# Editing a minibinder against an ATP-binding protein

The target, an ATP-binding protein or one domain of it: MSQTAKETPTLHLLCGKIASGKSTLSARLAARPLTVIISEDQWLARLYAEEMHSVADYVRCSAKLREAMAPHLIALLQAGMSVVLDFPANTLANRQWMKGIVEASGAHNQLHYLDVPDEVCKARLRARNQAGEHDFAATDQQFDFITSHFVPPTEDEGFQVVVYR

The starting binder, 63 residues long: MTKEERIERIRRALRLFRDYVEIVLEALEKAGDSEGSDEALRELEKFARAFFSFVKEERRRMR

Here is the predicted structure of the unmutated complex.
């Protein structure tokens, strides 16, 4: 009874609306054997927080992080680790960057799509805002604006999509 | 509030900021110089000002 049965190295990416549960799912995936999580916010906060004062700064710093991370992610996957890549994946362009890593590494992939209704996400966001004193928050209007531009992933992108409702 | 708690608040803010910016920047690229592009840019600038102000204040309070 091997609890260490080898899992095929897999790149996990997560797509979903604000407050759809991406952080909870990321943590659950990262608990699997031979799996590490790599979170953009931790790296940006530790490396670049003093440098980011504008959207242009954020874009520049994020691009530097991705350039450094891509070969590292490929090396981890090729060494037999699975990776939960907790980076933005709600746009086609961002998913294409991650697909490049999948292709270069030869690893398997899973695109975890949290298909949660807008009203559920808004309710979760409001509850989180009420619980968090002085937390930075999005308004309902900002949520609606962003959600109106959300484009769900499709099979044409070439990922193995796993849907959560 | 502890320093660790303020760092975690900054990280939560970054998560929200990245999700917002990701979509808006793509929308700006697709829209070009349309009326929708002007609205998206105005909303991005407003959201970003609030975000960077929040982070600056959290860091000041950690010192």
């Amino acid at each position: 009874m091997s609890q260490t049965a080898k899992e095929t190295p897999t790149l996990h990416l997560l797509c979903g609306k604000i407050a759809s549960g991406k952080s909870t799912l990321s943590a659950r995936l990262a608990a699997r054997p031979l799996t590490v999580i790599i979170s953009e916010d931790q790296w940006l906060a530790r490396l670049y927080a003093e440098e980011m004062h504008s959207v242009a700064d954020y874009v520049r710093c994020s691009a530097k992080l991705r350039e450094a991370m891509a070969p590292h992610l490929i090396a981890l996957l090729q060494a037999g680790m699975s990776v939960v890549l907790d980076f933005p994946a709600n746009t086609l362009a961002n998913r294409q960057w991650m697909k490049g890593i999948v292709e270069a590494s030869g690893a398997h992939n899973q695109l975890h799509y949290l298909d949660v209704p807008d009203e559920v996400c808004k309710a979760r966001l409001r509850a989180r805002n009420q619980a968090g004193e002085h937390d930075f928050a999005a308004t309902d209007q900002q949520f609606d604006f962003i959600t109106s531009h959300f484009v769900p992933p499709t099979e044409d992108e070439g990922f193995q999509v796993v849907v959560y409702r | 509030m502890t320093k660790e708690e303020r760092i975690e608040r900054i990280r939560r803010a970054l998560r929200l900021f990245r999700d917002y910016v990701e979509i808006v920047l793509e929308a700006l690229e697709k829209a070009g110089d349309s009326e929708g592009s002007d609205e998206a840019l105005r909303e991005l600038e407003k959201f970003a000002r609030a975000f960077f102000s929040f982070v600056k204040e959290e860091r000041r309070r950690m010192r």

The site on the target mixes charged residues, such as Lys22, Glu40, Asp41 and Asp86, with aromatic ones, such as Tyr58, Phe136 and Phe145. The binder meets it with two helices: positions 3 to 27 lie in the first, and 39 to 59 in the second. Every structure and outcome here is a model's prediction, untested by experiment. Each round edits the best binder so far, called the incumbent.

## The target's Phe136 loop and the surrounding surface

Problem: In round 1, the claim is that the p.Arg15Val, p.Phe47Arg and p.Phe51Glu variant binds about as well as the incumbent. True or false?

Solution: False; predicted binding is far worse, with no reliable placement. The incumbent's Arg15 pairs with target Asp41 and hydrogen-bonds to target Ser23, which valine cannot do. Both phenylalanines rest on target Phe136, where charges probably fit poorly.

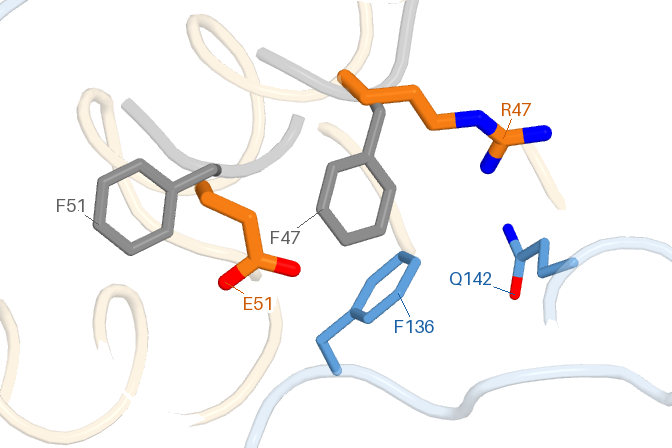
Edits p.Phe47Arg and p.Phe51Glu beside target Phe136 and Gln142, with old side chains gray, new ones orange and target residues blue. In every panel, a dashed line is a polar contact in that particular model; some don't hold up in repeat predictions, and the text doesn't count them.

Problem: In round 2, does the variant with p.Glu22Gln, p.Ile23Phe and p.Phe52Met lose affinity?

Solution: Yes, predicted affinity drops sharply, and the complex is uncertain. Binder Glu22 accepts hydrogen bonds from the target's Ala89–Thr91 backbone, a role that may favor a carboxylate over an amide. Phenylalanine could also crowd target Ile146, while methionine removes the ring lying along target Met52–Ser54.

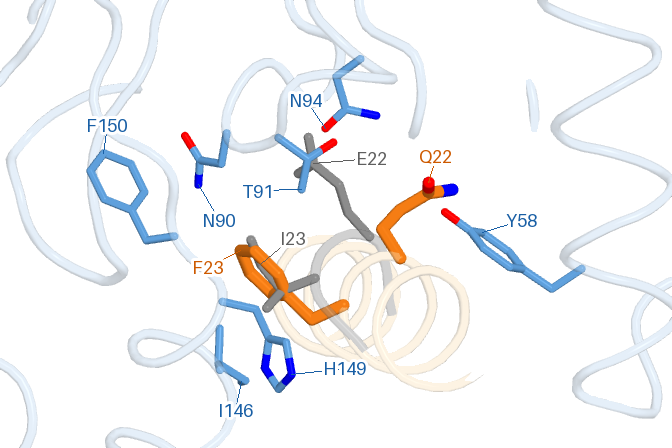
Edits p.Ile23Phe and p.Glu22Gln near target Asn90, Thr91, Asn94, Ile146 and His149.

Problem: Should round 3's p.Arg9Thr, p.Ala48Ile and p.Ala50Val go forward?

Solution: No; they are predicted to undermine binding severely, leaving no trustworthy pose. Threonine cannot reproduce binder Arg9's salt bridge to target Asp135. The alanines only graze target Val55 and Phe136, and branched replacements may not fit.

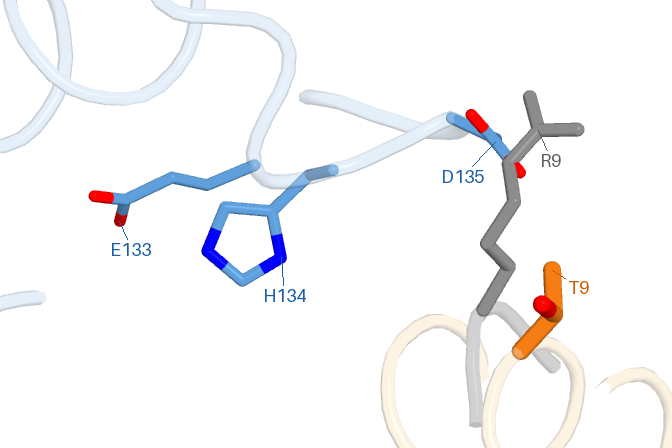
Edit p.Arg9Thr beside target Glu133, His134 and Asp135.

Problem: In round 4, is binding worse or better with p.Tyr20Arg and p.Leu25Lys?

Solution: Far worse in the prediction, which settles on no clear arrangement. Binder Tyr20 lies against target Gln142 and Ile146, and binder Leu25 brushes target Val55 and Val59. Charges on these largely nonpolar patches are plausibly costly.

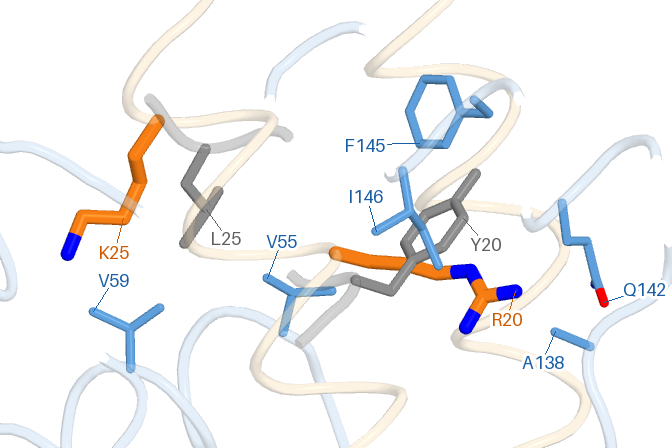
Edits p.Tyr20Arg and p.Leu25Lys near target Val55, Val59, Gln142 and Ile146.

Problem: In round 5, do p.Arg9Gln, p.Phe17Met and p.Phe52Leu hurt or help?

Solution: They hurt predicted binding greatly, and the binder's position becomes doubtful. Glutamine lacks the charge that pairs with target Asp135. Methionine and leucine stay hydrophobic but lack the flat rings that meet target Tyr58 and Met52–Ser54. Any of these changes could matter.

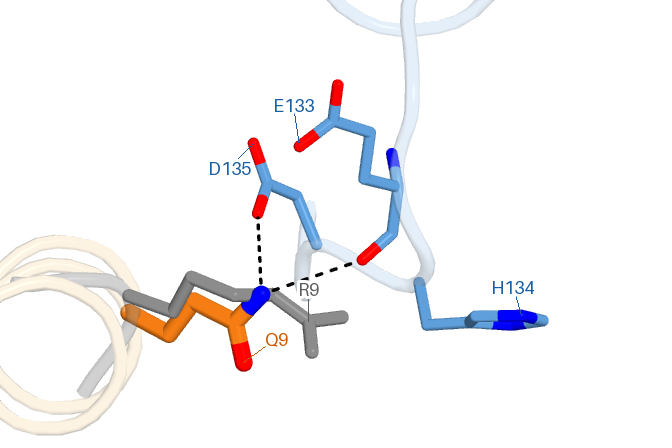
Edit p.Arg9Gln next to target Glu133, His134 and Asp135.

Problem: Is binding better after round 6's p.Phe51Lys and p.Phe54Tyr, or not?

Solution: Not. It is predicted to be far worse, without a dependable pose. Both original rings cover target Phe136. Lysine seems the more disruptive replacement, since tyrosine keeps a ring, but neither edit is tried alone.

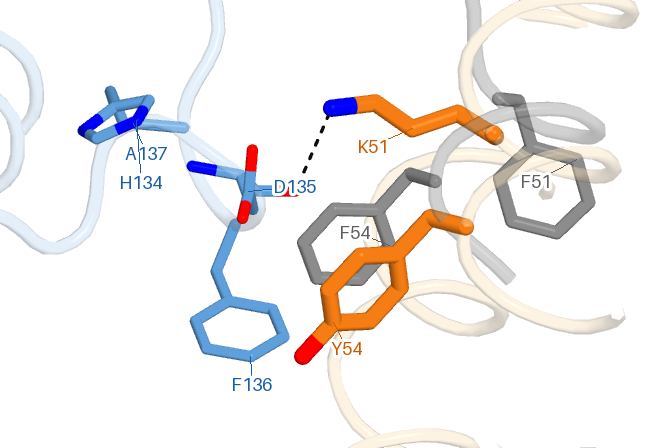
Edits p.Phe54Tyr and p.Phe51Lys by the target's His134–Ala137 loop.

## The face of the binder's first helix

Problem: In round 7, the claim is that p.Tyr20Leu with p.Phe47Trp leaves binding about equal. True or false?

Solution: False; computed binding is far worse. Binder Leu20 trades target Gln142 for Phe145, while binder Trp47 leaves target Phe136 for Ile146. The original aromatic pair probably fits this surface more closely.

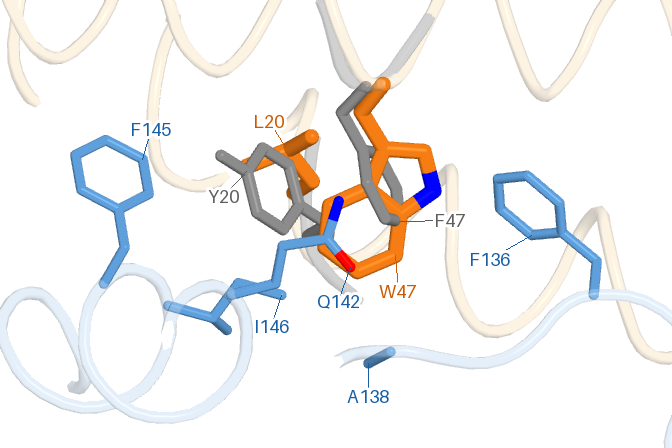
Edits p.Phe47Trp and p.Tyr20Leu among target Phe136, Gln142, Phe145 and Ile146.

Problem: Does round 8's variant, p.Phe17Ala with p.Glu22Asp, lose affinity?

Solution: Yes, a large loss is predicted. Binder Ala17 hardly reaches target Tyr58. The shorter Asp22 keeps a hydrogen bond to target Asn94 and finds target Arg66, but loses the Ala89–Thr91 backbone. Reach appears to matter as well as charge.

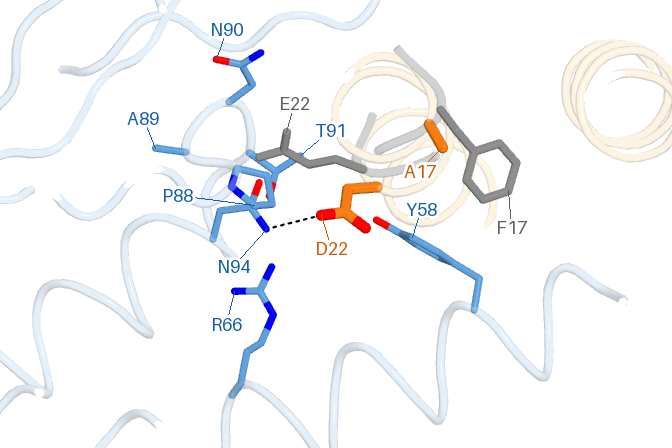
Edits p.Glu22Asp and p.Phe17Ala near target Tyr58, Arg66, Ala89–Thr91 and Asn94.

Problem: Should p.Arg11Asn, p.Val24Met and p.Phe47Ser be adopted in round 9?

Solution: No; modelled binding weakens greatly. Binder Asn11 gives up the salt bridge to target Asp41, while Met24 still touches target Phe145. Binder Ser47 loses target Phe136 and scarcely meets Gln142, so the missing ring is a plausible cause.

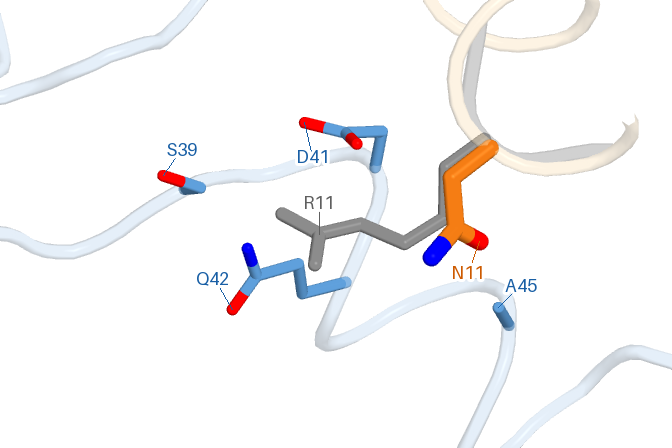
Edit p.Arg11Asn near target Ser39, Asp41, Gln42 and Ala45.

Problem: In round 10, is binding worse or better with p.Arg18Phe, p.Glu26Met and p.Phe51His?

Solution: Far worse, by prediction, and no convincing complex forms. A rigid ring may not fit where binder Arg18 reaches target Glu40 and Asp86. Methionine replaces a side chain resting on target Thr91, and histidine offers target Phe136 a more polar partner.

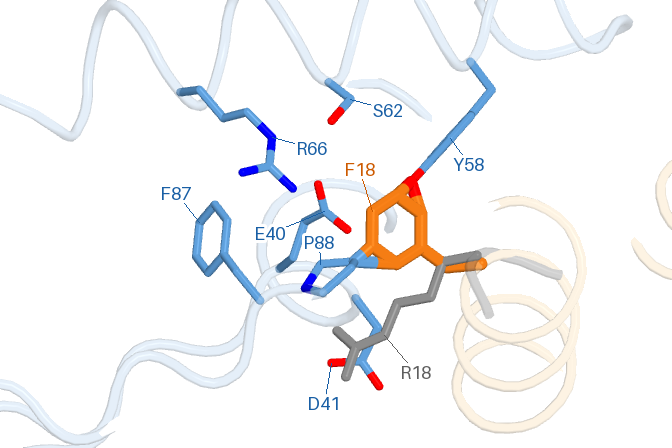
Edit p.Arg18Phe among target Glu40, Asp41, Tyr58, Phe87 and Pro88.

Problem: Do round 11's p.Leu14Arg, p.Phe17Arg and p.Ala48Leu hurt or help?

Solution: They hurt, with far weaker predicted binding and an unresolved pose. Binder Leu14 and Phe17 sit against target Asp41 and Tyr58. Despite the nearby acid, arginines may be hard to bury here, and leucine adds bulk near target Val55.

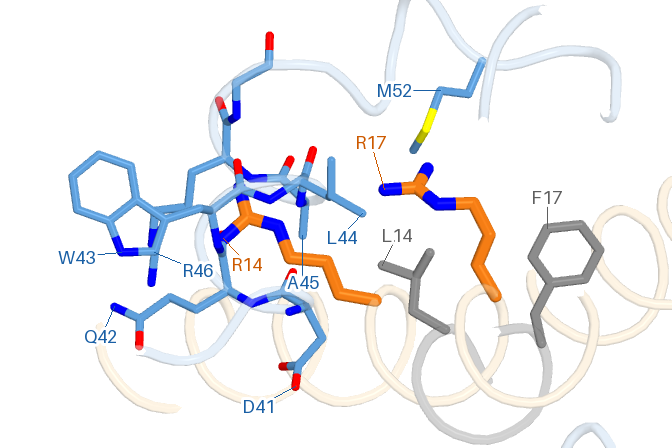
Edits p.Leu14Arg and p.Phe17Arg, overlaid on the incumbent's pose, near target Asp41, Leu44, Ala45 and Met52.

Problem: Is binding better after p.Asp19Tyr and p.Ile23Ser in round 12, or not?

Solution: Not. It is predicted to be worse. Binder Tyr19 touches target Ile18 and Ile146, but reduces the salt bridge with target Lys22 to a hydrogen bond. Binder Ser23 bonds to the backbone of target Ile146 while giving up isoleucine's packing there and on target Asn90. The new contacts apparently do not compensate.

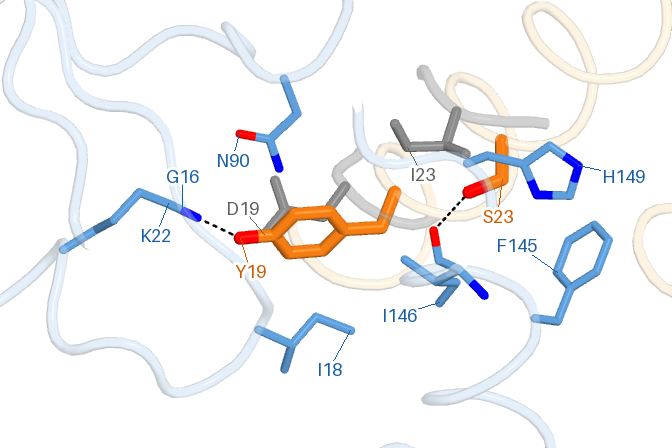
Edits p.Asp19Tyr and p.Ile23Ser near target Ile18, Lys22, Asn90, Ile146 and His149.

## From the target's Asp41 helix to its Phe145 helix

Problem: In round 13, the claim is that the p.Arg15Lys and p.Glu22Ile variant matches the incumbent. True or false?

Solution: False; it is expected to bind far worse. Binder Lys15 pairs with target Asp86 instead of Asp41 and loses Ser23. Binder Ile22 retains only packing on target Pro88, with every hydrogen bond gone, again suggesting that glutamate suits this loop.

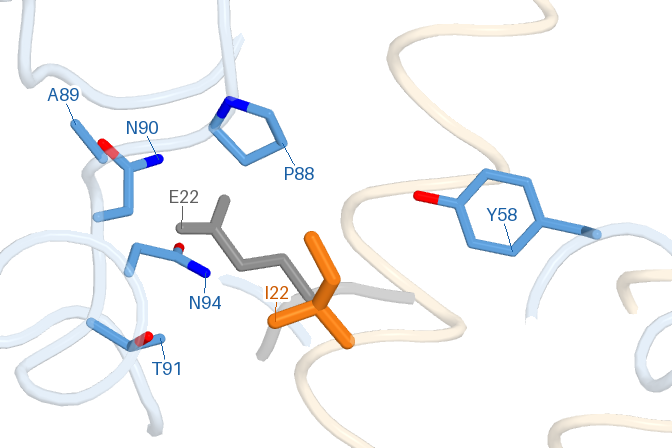
Edit p.Glu22Ile beside target Pro88, Ala89, Asn90, Thr91 and Asn94.

Problem: In round 14, does the variant with p.Arg11Ala and p.Arg59Lys lose affinity?

Solution: No, it gains predicted affinity and becomes the incumbent. Binder Ala11 sheds a salt bridge but nestles against target Asp41 and Gln42. Lys59 keeps the hydrogen bond to target Ala49's backbone and now packs against target Glu50. Binder Glu4 and Ile7 newly engage target Arg46, and binder Glu8 bonds to target Gln42. Alanine may let the helix settle closer, though the edits' effects cannot be separated.

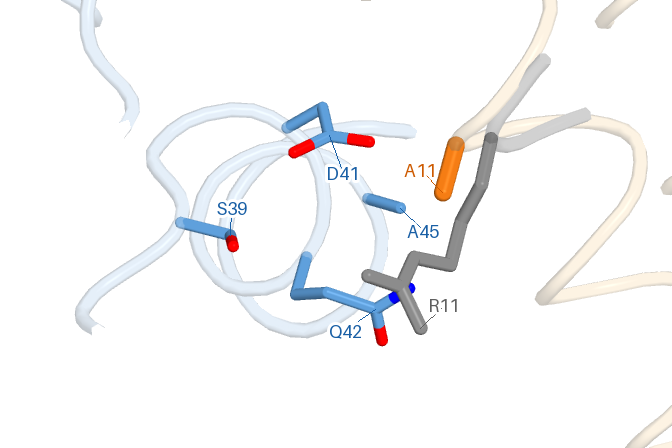
Edit p.Arg11Ala beside target Ser39, Asp41, Gln42 and Ala45.

Problem: Should round 15's p.Ala11Asp, p.Arg18Gln and p.Ala27Lys be kept?

Solution: No; they lower predicted affinity. Binder Asp11 brings a negative charge close to target Asp41, and the recent contacts with target Arg46 and Gln42 disappear, so repulsion is a likely contributor. Binder Gln18 swaps a salt bridge for a hydrogen bond to target Glu40, while Lys27 still touches target His149.

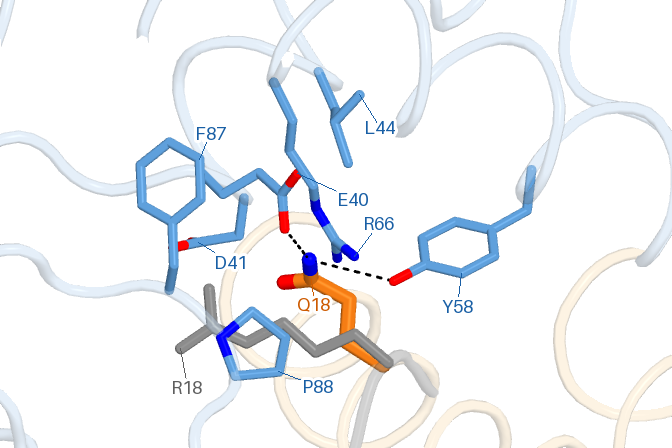
Edit p.Arg18Gln near target Glu40, Asp41, Tyr58, Phe87 and Pro88.

Problem: In round 16, is binding worse or better with p.Val24Ala, p.Ala40Leu and p.Lys46Glu?

Solution: Better, as predicted, and this variant takes over as incumbent. Binder Ala24 withdraws from target Phe145, while Leu40 covers that ring and extends to target His149. Shrinking one side chain may make room for the other. Binder position 46 has no lasting target contact before or after, so contacts do not explain any part it plays.

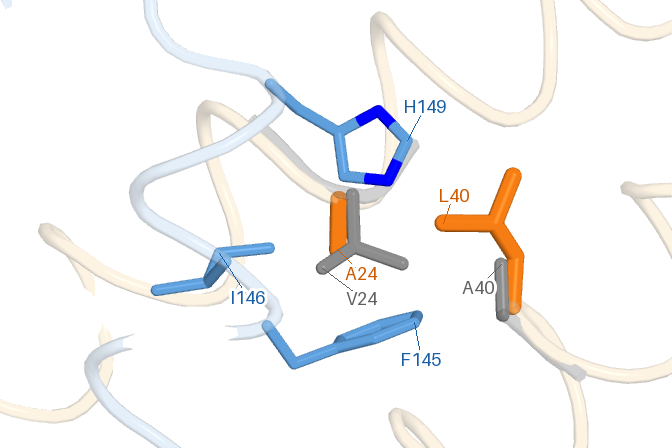
Edits p.Ala40Leu and p.Val24Ala beside target Phe145, Ile146 and His149.

Problem: In round 17, do p.Lys3Tyr, p.Ile7Leu and p.Arg18Ile hurt or help?

Solution: Neither; predicted binding is about the same, and the incumbent stays. Binder Tyr3 remains clear of the target, and Leu7 adds target Ala45 to its Arg46 contact. Binder Ile18 loses the salt bridges but packs against target Glu40, Asp41, Tyr58 and Pro88. Binder Glu22 shifts from the backbone of target Ala89 and Asn90 toward Tyr58 and Arg66. These new contacts may offset the losses.

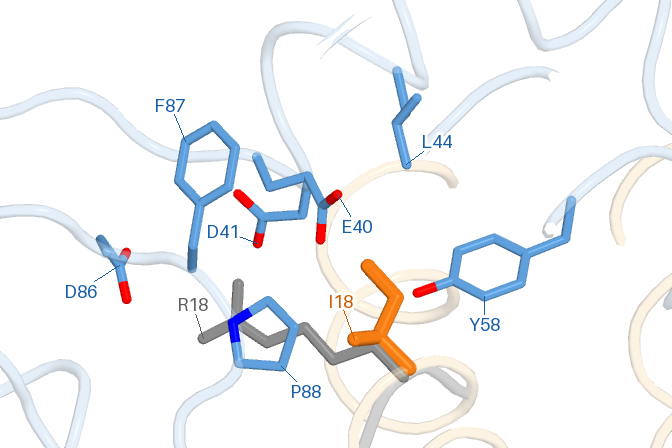
Edit p.Arg18Ile among target Glu40, Asp41, Tyr58, Asp86 and Pro88.

Problem: Is binding better after round 18's p.Ile23Ala and p.Phe54Tyr, or not?

Solution: Not. Modelled binding is worse. Binder Tyr54 keeps its packing and adds a hydrogen bond to target His134's backbone. Binder Ala23 touches target Phe145 and His149 but loses Asn90 and Ile146, perhaps leaving a gap.

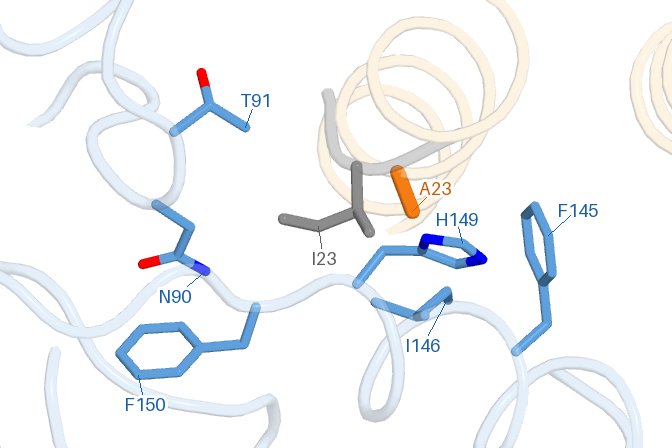
Edit p.Ile23Ala near target Asn90, Phe145, Ile146 and His149.

## The whole interface

The best design comes from round 16 and carries p.Arg11Ala, p.Val24Ala, p.Ala40Leu, p.Lys46Glu and p.Arg59Lys. It is predicted to bind far better than the start, with a confidently modelled interface.

Its sequence: MTKEERIERIARALRLFRDYVEIALEALEKAGDSEGSDELLRELEEFARAFFSFVKEEKRRMR

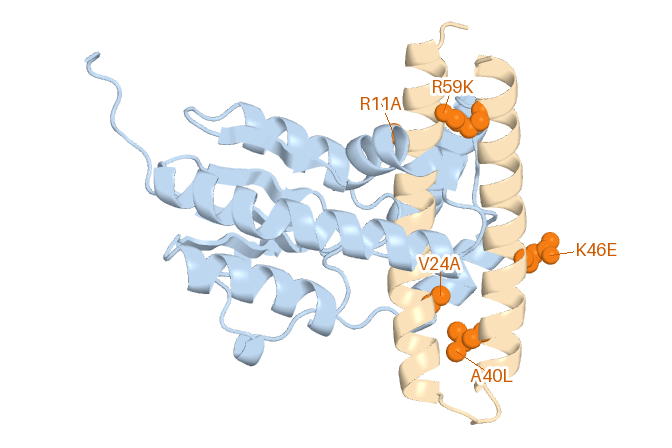
The final complex, with the target pale blue, the binder pale orange and side chains that differ from the start as orange spheres.

Because edits come in groups, lessons about single positions remain inferences. The predictions favor keeping the binder's hydrophobic surface: Phe47, Phe51 and Phe54 around target Phe136, Phe17 against target Tyr58, Phe52 along target Met52–Val55, and Tyr20 and Ile23 against target Ile146.

They also favor well-placed charges on the binder: Arg9 for target Asp135, Arg15 for Asp41, Asp19 for Lys22, and Glu22 for the Ala89–Thr91 backbone. Binder Arg18 pairs with target Glu40 and Asp86, although isoleucine appears tolerable there alongside round 17's other edits.

The predicted gains come with alanine at binder position 11 together with lysine at 59, and with alanine at 24, leucine at 40 and glutamate at 46 as a group. The predictions disfavor charges on the hydrophobic face, an acid beside target Asp41, a smaller side chain at binder position 23, and replacing binder Glu22 with a shorter or uncharged residue.